# Designing a minibinder against prefoldin subunit 2

The target was prefoldin subunit 2 from Diptera: MSSEQIKNAKLIENEFQQLRNEQRNLVDNLGTLEMDLKEHKNVIETLKTVDPDRKCFRLIDGLLCERTVRVVMPQLIENKDLLEKNITKVTEDIIKKGEQINKYKQEHNIKFRGERAAGAGE

The starting minibinder had this sequence: QPALNFLVIVQRTRPESGRMSPEDRAALRALLGRIEEARAAGEEPSFEEIQELARLYERANSSVRLRVGTVSEFLEALRAL

Predicted complex (target, then binder):
Amino acid sequence: MSSEQIKNAKLIENEFQQLRNEQRNLVDNLGTLEMDLKEHKNVIETLKTVDPDRKCFRLIDGLLCERTVRVVMPQLIENKDLLEKNITKVTEDIIKKGEQINKYKQEHNIKFRGERAAGAGE
Amino acid sequence: QPALNFLVIVQRTRPESGRMSPEDRAALRALLGRIEEARAAGEEPSFEEIQELARLYERANSSVRLRVGTVSEFLEALRAL
């Protein structure tokens, strides 16, 4: 193989690996979102059984605020709904990335076949 | 003991930024001791003590994104560390 063919093969492999890494990151993000959604659902169900006027303290990234269950519940439900939307979006992005990966793989298999056919003329 | 039955909701919106330092562990032991002495005397934790408890819980439990429990339950969890 020529020096140029070696450089081209390396660039193709690097790009393919980058696409795979991007999909892996999306899948990892989805797992985090799904766990966060499960935690929100569990907390919301617990709080549904509690007096809405019951005092609660909410700590968000180090800031503690005095609230009631009545005030906190709509905020948690809104967060849960946003998580569901984000999960849908990330799931769609994973599918689109998979299609991108398959298209990239198909395109370069065709190019590699043409290159092998030239070499096979030996 | 009404303050021990208060609900605490701990929520992390960002990746873990801190860990339990030796200073944090000393603060935790001091806080737990102070609360135990107050309980024996029939006294309630202050808002500042609940805030410190929740903050120490957050540092000790970096993987938790959302948790609810009573002050007493968070005390028990921290005591086990």

All structures and binding outcomes here came from computed models of the complex rather than from measurements.

1. The first design changed I to W at position 9, T to Y at position 13 and F to W at position 47, and it came out far behind the starting template in the prediction. In the template, I9 on the binder's first strand made backbone hydrogen bonds with target F57 and L59, its side chain lying against R58 and V72. Binder T13, in a loop, bonded to target D61, while F47 on the second helix met target F57 and L64. The variant could not be placed reliably, so crowding by the larger rings was only a plausible explanation.

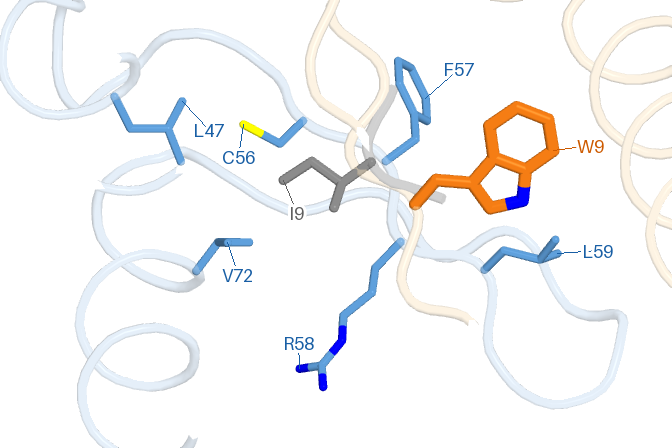
I to W at position 9 is shown near target F57, R58 and V72, with the old side chain gray, the new one orange and target residues blue. The close-ups each come from a single predicted structure, whose polar contacts are dashed; only those that persist from model to model count as bonds in the text.

2. Next came F to H at position 6, V to M at position 8 and V to L at position 64, and predicted affinity increased. Histidine kept the loop's contacts with target K55 and F57, and position 64 still had no steady partner. On the first strand, methionine settled against target F57, which valine had only grazed. Its longer, flexible side chain may have covered the ring better, although backbone bonds were also gained and lost nearby. This design became the template.

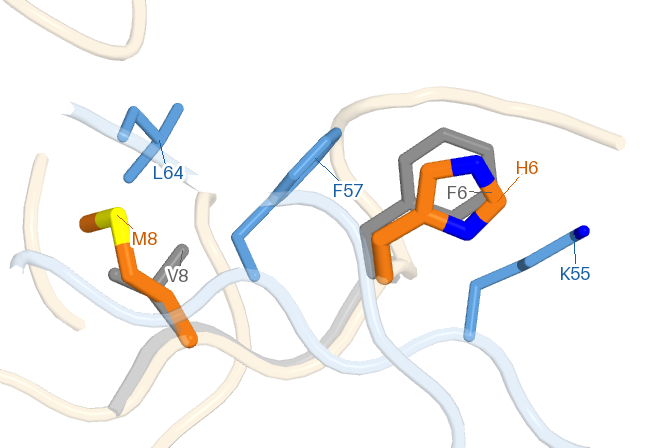
F to H at position 6 and V to M at position 8 appear with target K55, F57 and L64.

3. With N to D at position 5, H to F at position 6 and Q to S at position 51, the design scored far below the template. Position 5 kept its backbone bond to target R54, and the restored phenylalanine met target F57 but not K55. On the second helix, Q51 had rested against target L64 and bonded to its backbone, whereas serine made no lasting contact. A small polar group probably suited that leucine poorly, though the loop changes could have contributed.

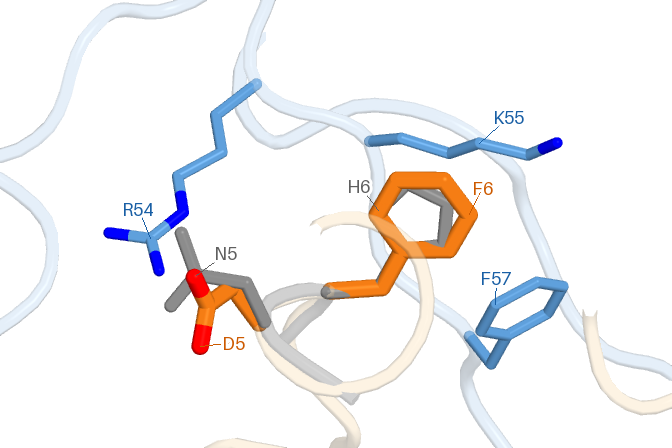
H to F at position 6 and N to D at position 5 are drawn with target R54, K55 and F57.

4. Changing I to Y at position 50 and V to I at position 68 was predicted to be about neutral. On the second strand, isoleucine kept valine's contacts with target V43 and T46 and also reached L47. On the second helix, tyrosine retained target F57 but gave up L64. Gains and losses, here and elsewhere, may have cancelled, and the template stayed as it was.

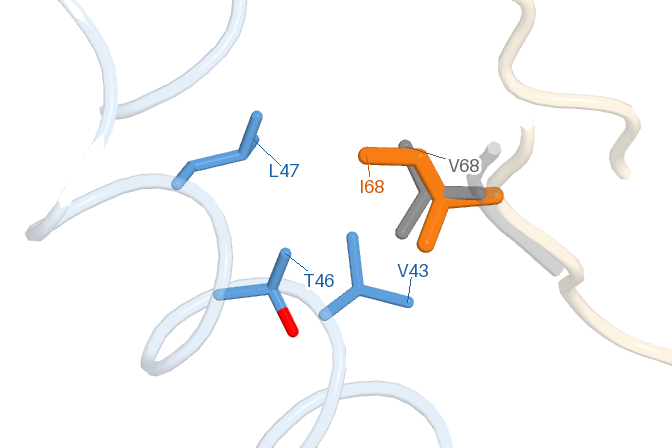
V to I at position 68 is shown beside target V43, T46 and L47.

5. This design combined I to E at position 50, R to K at position 55 and R to K at position 65, for a large predicted loss. Binder I50 had touched target F57 and L64, binder R55 had bonded to the backbone of target G62, and binder R65 had formed a salt bridge with target D36. No dependable arrangement emerged for the variant. Placing a charge against the hydrophobic pair was a likely cost, but could not be separated from the lysine changes.

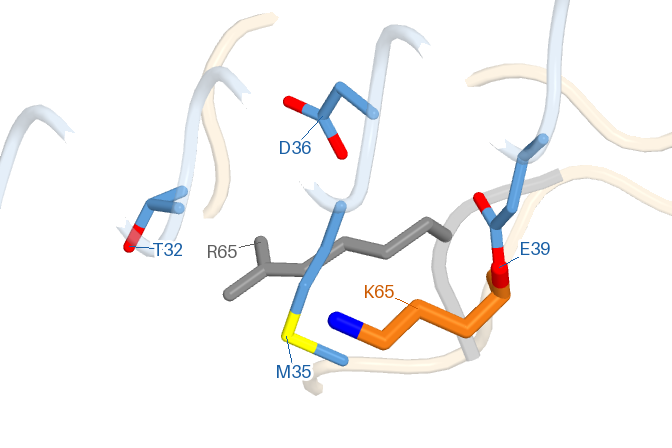
R to K at position 65 appears near target M35, D36 and E39.

6. Q to A at position 51 and E to V at position 58, both on the second helix, came out ahead in the prediction. Alanine gave up the hydrogen bond to target L64 yet stayed against it, suggesting that a compact nonpolar contact was enough. Valine, like glutamate, only brushed target L59, but it removed a negative charge that had lain near target D61 in the starting model. Binder V10 also gained contact with target L59, Q11 regained its backbone bond to that residue, and T13 bonded to target D61. Both changes passed into the template.

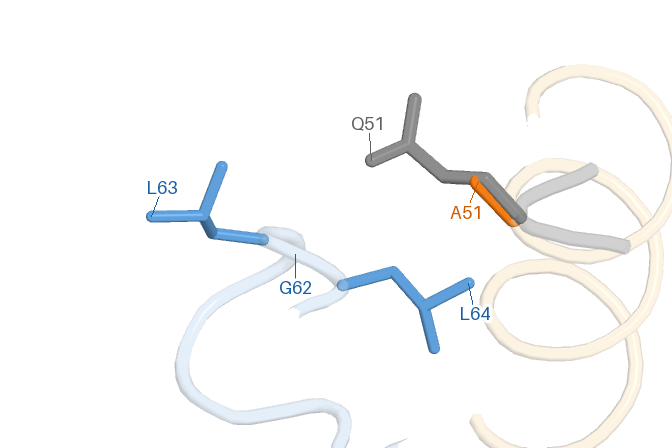
Q to A at position 51 is drawn with target G62, L63 and L64.

7. After Q to W at position 11 and R to K at position 65, predicted affinity decreased sharply. Q11, on the first strand, had hydrogen-bonded to target R58 and paired with the backbone of L59. Tryptophan lost those bonds and lay against target R58, L76 and N79 instead. Lysine kept its loop's contacts and added a salt bridge to target D36, so disturbed strand pairing seemed the likelier cause.

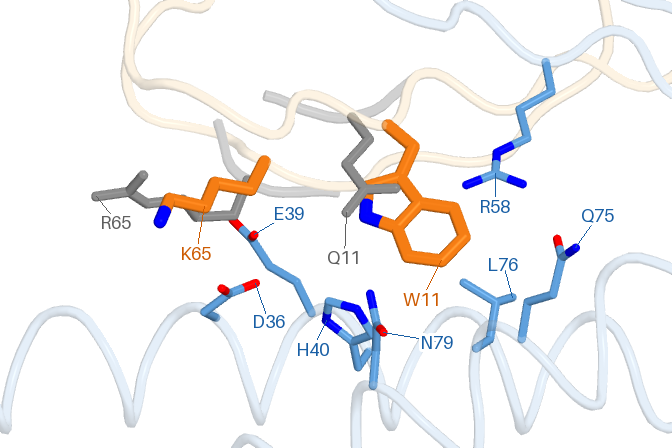
Q to W at position 11 and R to K at position 65 appear with target D36, E39, R58, L76 and N79.

8. The pair T to D at position 13 and R to Q at position 55 was predicted to be deleterious. Threonine had hydrogen-bonded to target D61; aspartate reached the backbone of target G62 but brought its own negative charge close to D61. On the second helix, glutamine kept arginine's bond to G62 while losing its close fit against target L59 and G62. Repulsion and reduced packing could each have mattered.

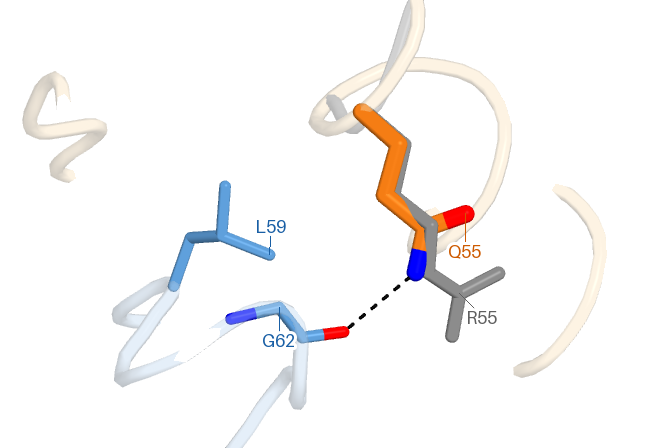
R to Q at position 55 is shown beside target L59 and G62.

9. A design with Q to A at position 11 and L to V at position 66 scored below the template. Alanine lost the hydrogen bonds to target R58 and L59, which again pointed to a role for glutamine. On the second strand, valine kept the backbone bond to target E39 and the contacts with E39, H40 and V43. It fell short of target L76, but whether that mattered was unclear.

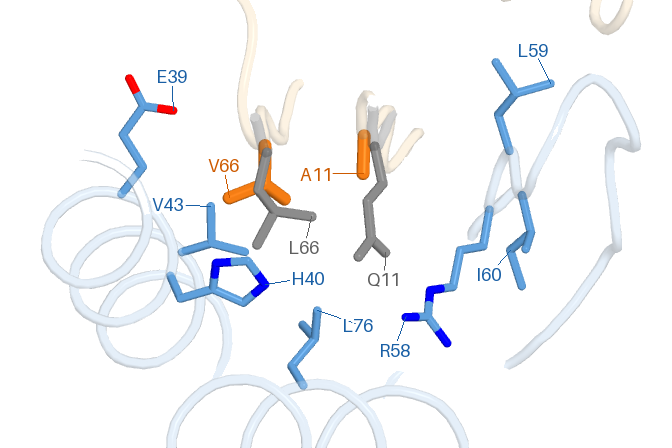
L to V at position 66 and Q to A at position 11 are drawn with target H40, V43, R58, L59 and L76.

10. Q to A at position 11, now with I to F at position 50 and R to Q at position 65, came out far behind in the prediction. The modelled complex was too uncertain to read. Judging from the template, alanine removed the side chain that bonded to target R58, phenylalanine added bulk beside target F57 and L64, and glutamine removed a positive charge near target D36 and E39. Any of these might have contributed.

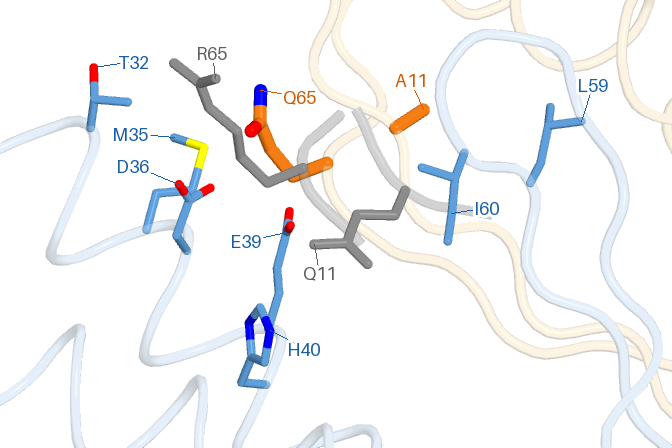
Q to A at position 11 and R to Q at position 65 appear with target D36, E39, L59 and I60.

11. H to D at position 6, M to F at position 8 and R to M at position 67 brought a large predicted loss. Aspartate lost contact with target K55 despite their opposite charges, and position 67 remained marginal. Phenylalanine reached target L64 as well as F57, but binder I50 lost both of those partners and binder V71 lost F57. The rigid ring may have displaced its own neighbours from the patch.

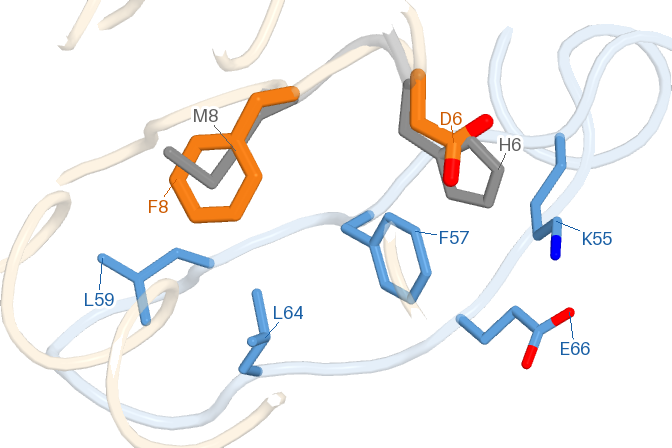
H to D at position 6 and M to F at position 8 are shown with target K55, F57 and L64.

12. Changing Q to W at position 1, I to W at position 9 and V to W at position 71 lowered predicted affinity greatly, and left no trustworthy placement. Q1 had had no steady partner, I9 had paired with the target strand at F57 and L59, and V71 on the third helix had touched target F57. Both designs with W9 had now behaved alike, suggesting limited room there, although neither isolated that change.

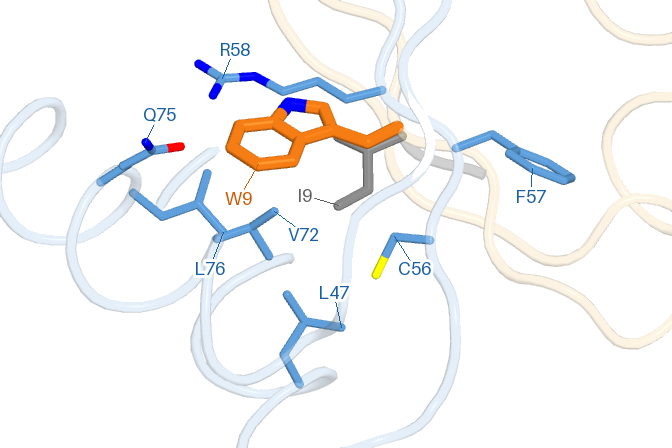
I to W at position 9 is drawn among target C56, F57, R58 and V72.

13. A to L at position 3, N to S at position 5 and L to I at position 66 gave a predicted gain. In the binder's opening loop, leucine rested against target F57, which alanine had hardly reached, and serine preserved the backbone bond to target R54. Isoleucine held target E39, H40 and V43 but not L76, while binder I9 lost target V72. Better coverage of F57 was a reasonable, unproven explanation. All three changes entered the template.

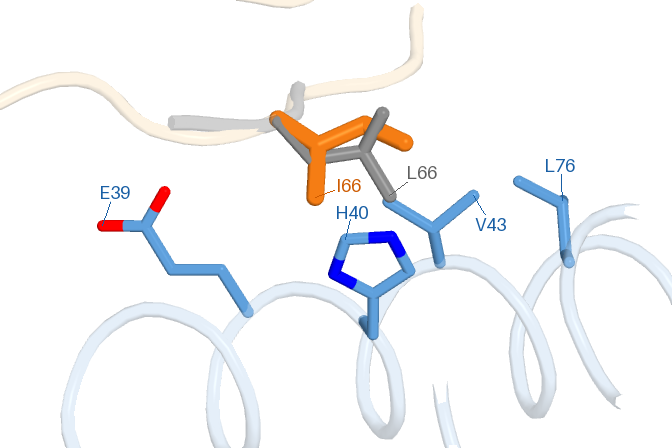
L to I at position 66 appears with target E39, H40, V43 and L76.

14. With S to Y at position 5 and A to V at position 51, the design scored far below the new template. Serine had bonded to target R54 through the backbone, and alanine had fitted against target L64. Both replacements were bulkier, and valine is also less favorable in a helix, but without a reliable model of the complex the cause remained open.

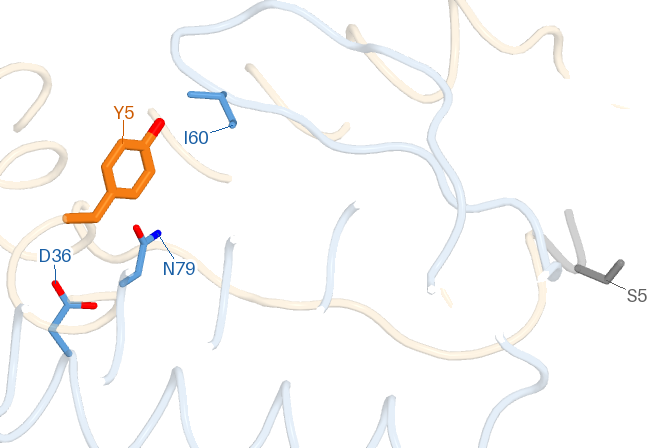
S to Y at position 5 is shown with the variant laid onto the template's pose, alongside target D36, I60 and N79.

15. Together, A to K at position 38, I to L at position 50 and I to L at position 66 were predicted to be deleterious. Position 38, on the first helix, made no stable target contact either way. L66 recovered target L76 but no longer lay against E39, keeping only its backbone bond there. L50 lost target L64, and binder V71 slipped off target F57, so looser packing around that patch may have contributed.

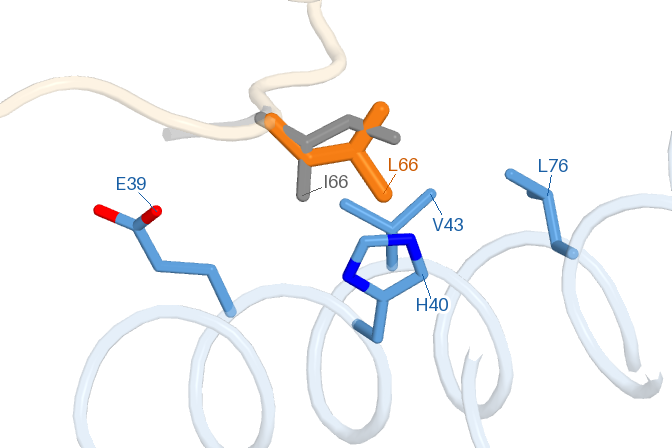
I to L at position 66 is drawn beside target E39, H40, V43 and L76.

16. T to H at position 13 and V to Q at position 68 came out far behind in the prediction, with no convincing binding arrangement. Threonine had bonded to target D61, and valine had sat against V43 and T46 on a target helix. Histidine may have fitted the loop poorly, or polar glutamine may have been ill suited to a largely nonpolar site.

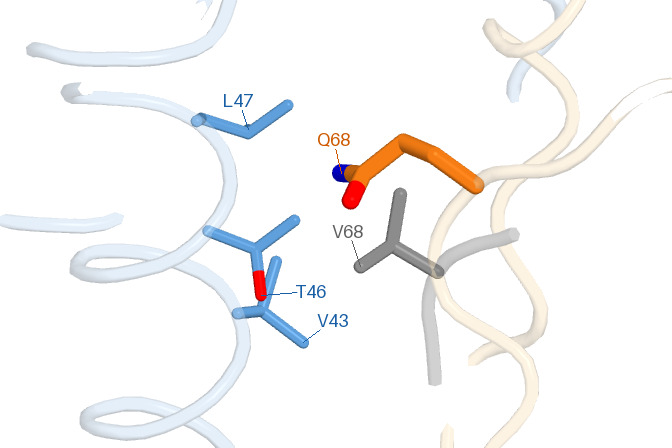
V to Q at position 68 is shown with the variant laid onto the template's pose, near target V43, T46 and L47.

17. M to F at position 8, I to L at position 66 and L to E at position 75 produced a large predicted loss. Position 66 kept its partners, and position 75 on the third helix had no steady ones, though an effect on the fold was possible. F8 again reached target F57 and L64 while binder I50 lost both, and binder A54 lost target L59. This repetition supported the idea of crowding by F8, which new backbone bonds to target D61 apparently did not offset.

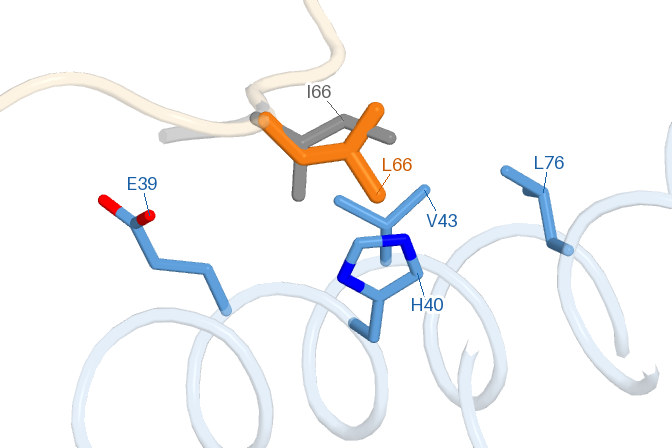
I to L at position 66 appears among target E39, H40, V43 and L76.

Design 13 was the best overall, with a confidently modelled interface and a large predicted gain over the start. It carried L3, S5, H6, M8, A51, V58, L64 and I66, accumulated from designs 2, 6 and 13.

Its sequence was: QPLLSHLMIVQRTRPESGRMSPEDRAALRALLGRIEEARAAGEEPSFEEIAELARLYVRANSSLRIRVGTVSEFLEALRAL

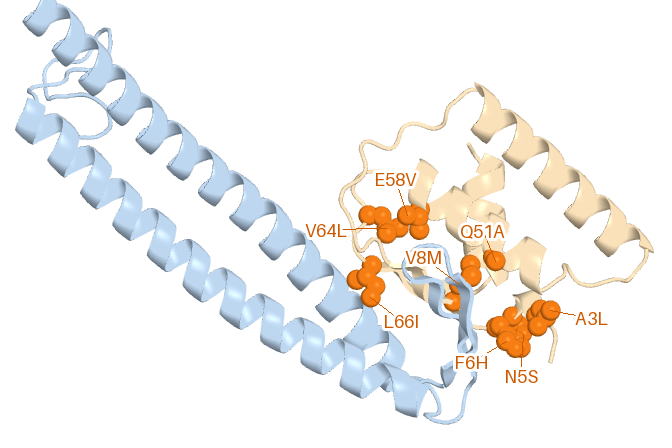
The whole final complex is shown with the target pale blue, the binder pale orange and side chains that differ from the start as orange spheres.

What did this target want from a binder? Changes always came in groups, so preferences at single positions remained inferences. The predictions favored a strand paired with the target backbone at F57 and L59, with isoleucine at binder position 9 and glutamine at 11 to bond to target R58. Around it, they favored a close, mostly nonpolar covering of target F57, L59 and L64. Binder L3, H6, M8, V10, F47, I50 and V71 supplied this, together with small alanines at 51 and 54.

Against the target helix, the predictions favored aliphatic side chains at binder positions 66 and 68, facing target H40, V43 and T46, and arginine at 65 beside acidic D36 and E39. At the edges, they favored hydrogen bonds from binder S5, T13 and R55 to target R54, D61 and G62, respectively.

They disfavored designs with negative charge near target D61, charged or polar replacements at binder positions 51 and 68 or glutamate at 50, and large rings at positions 5, 8, 9 or 11. A side chain that reached more of the target brought no predicted benefit when its neighbours lost their packing or the strand lost its pairing.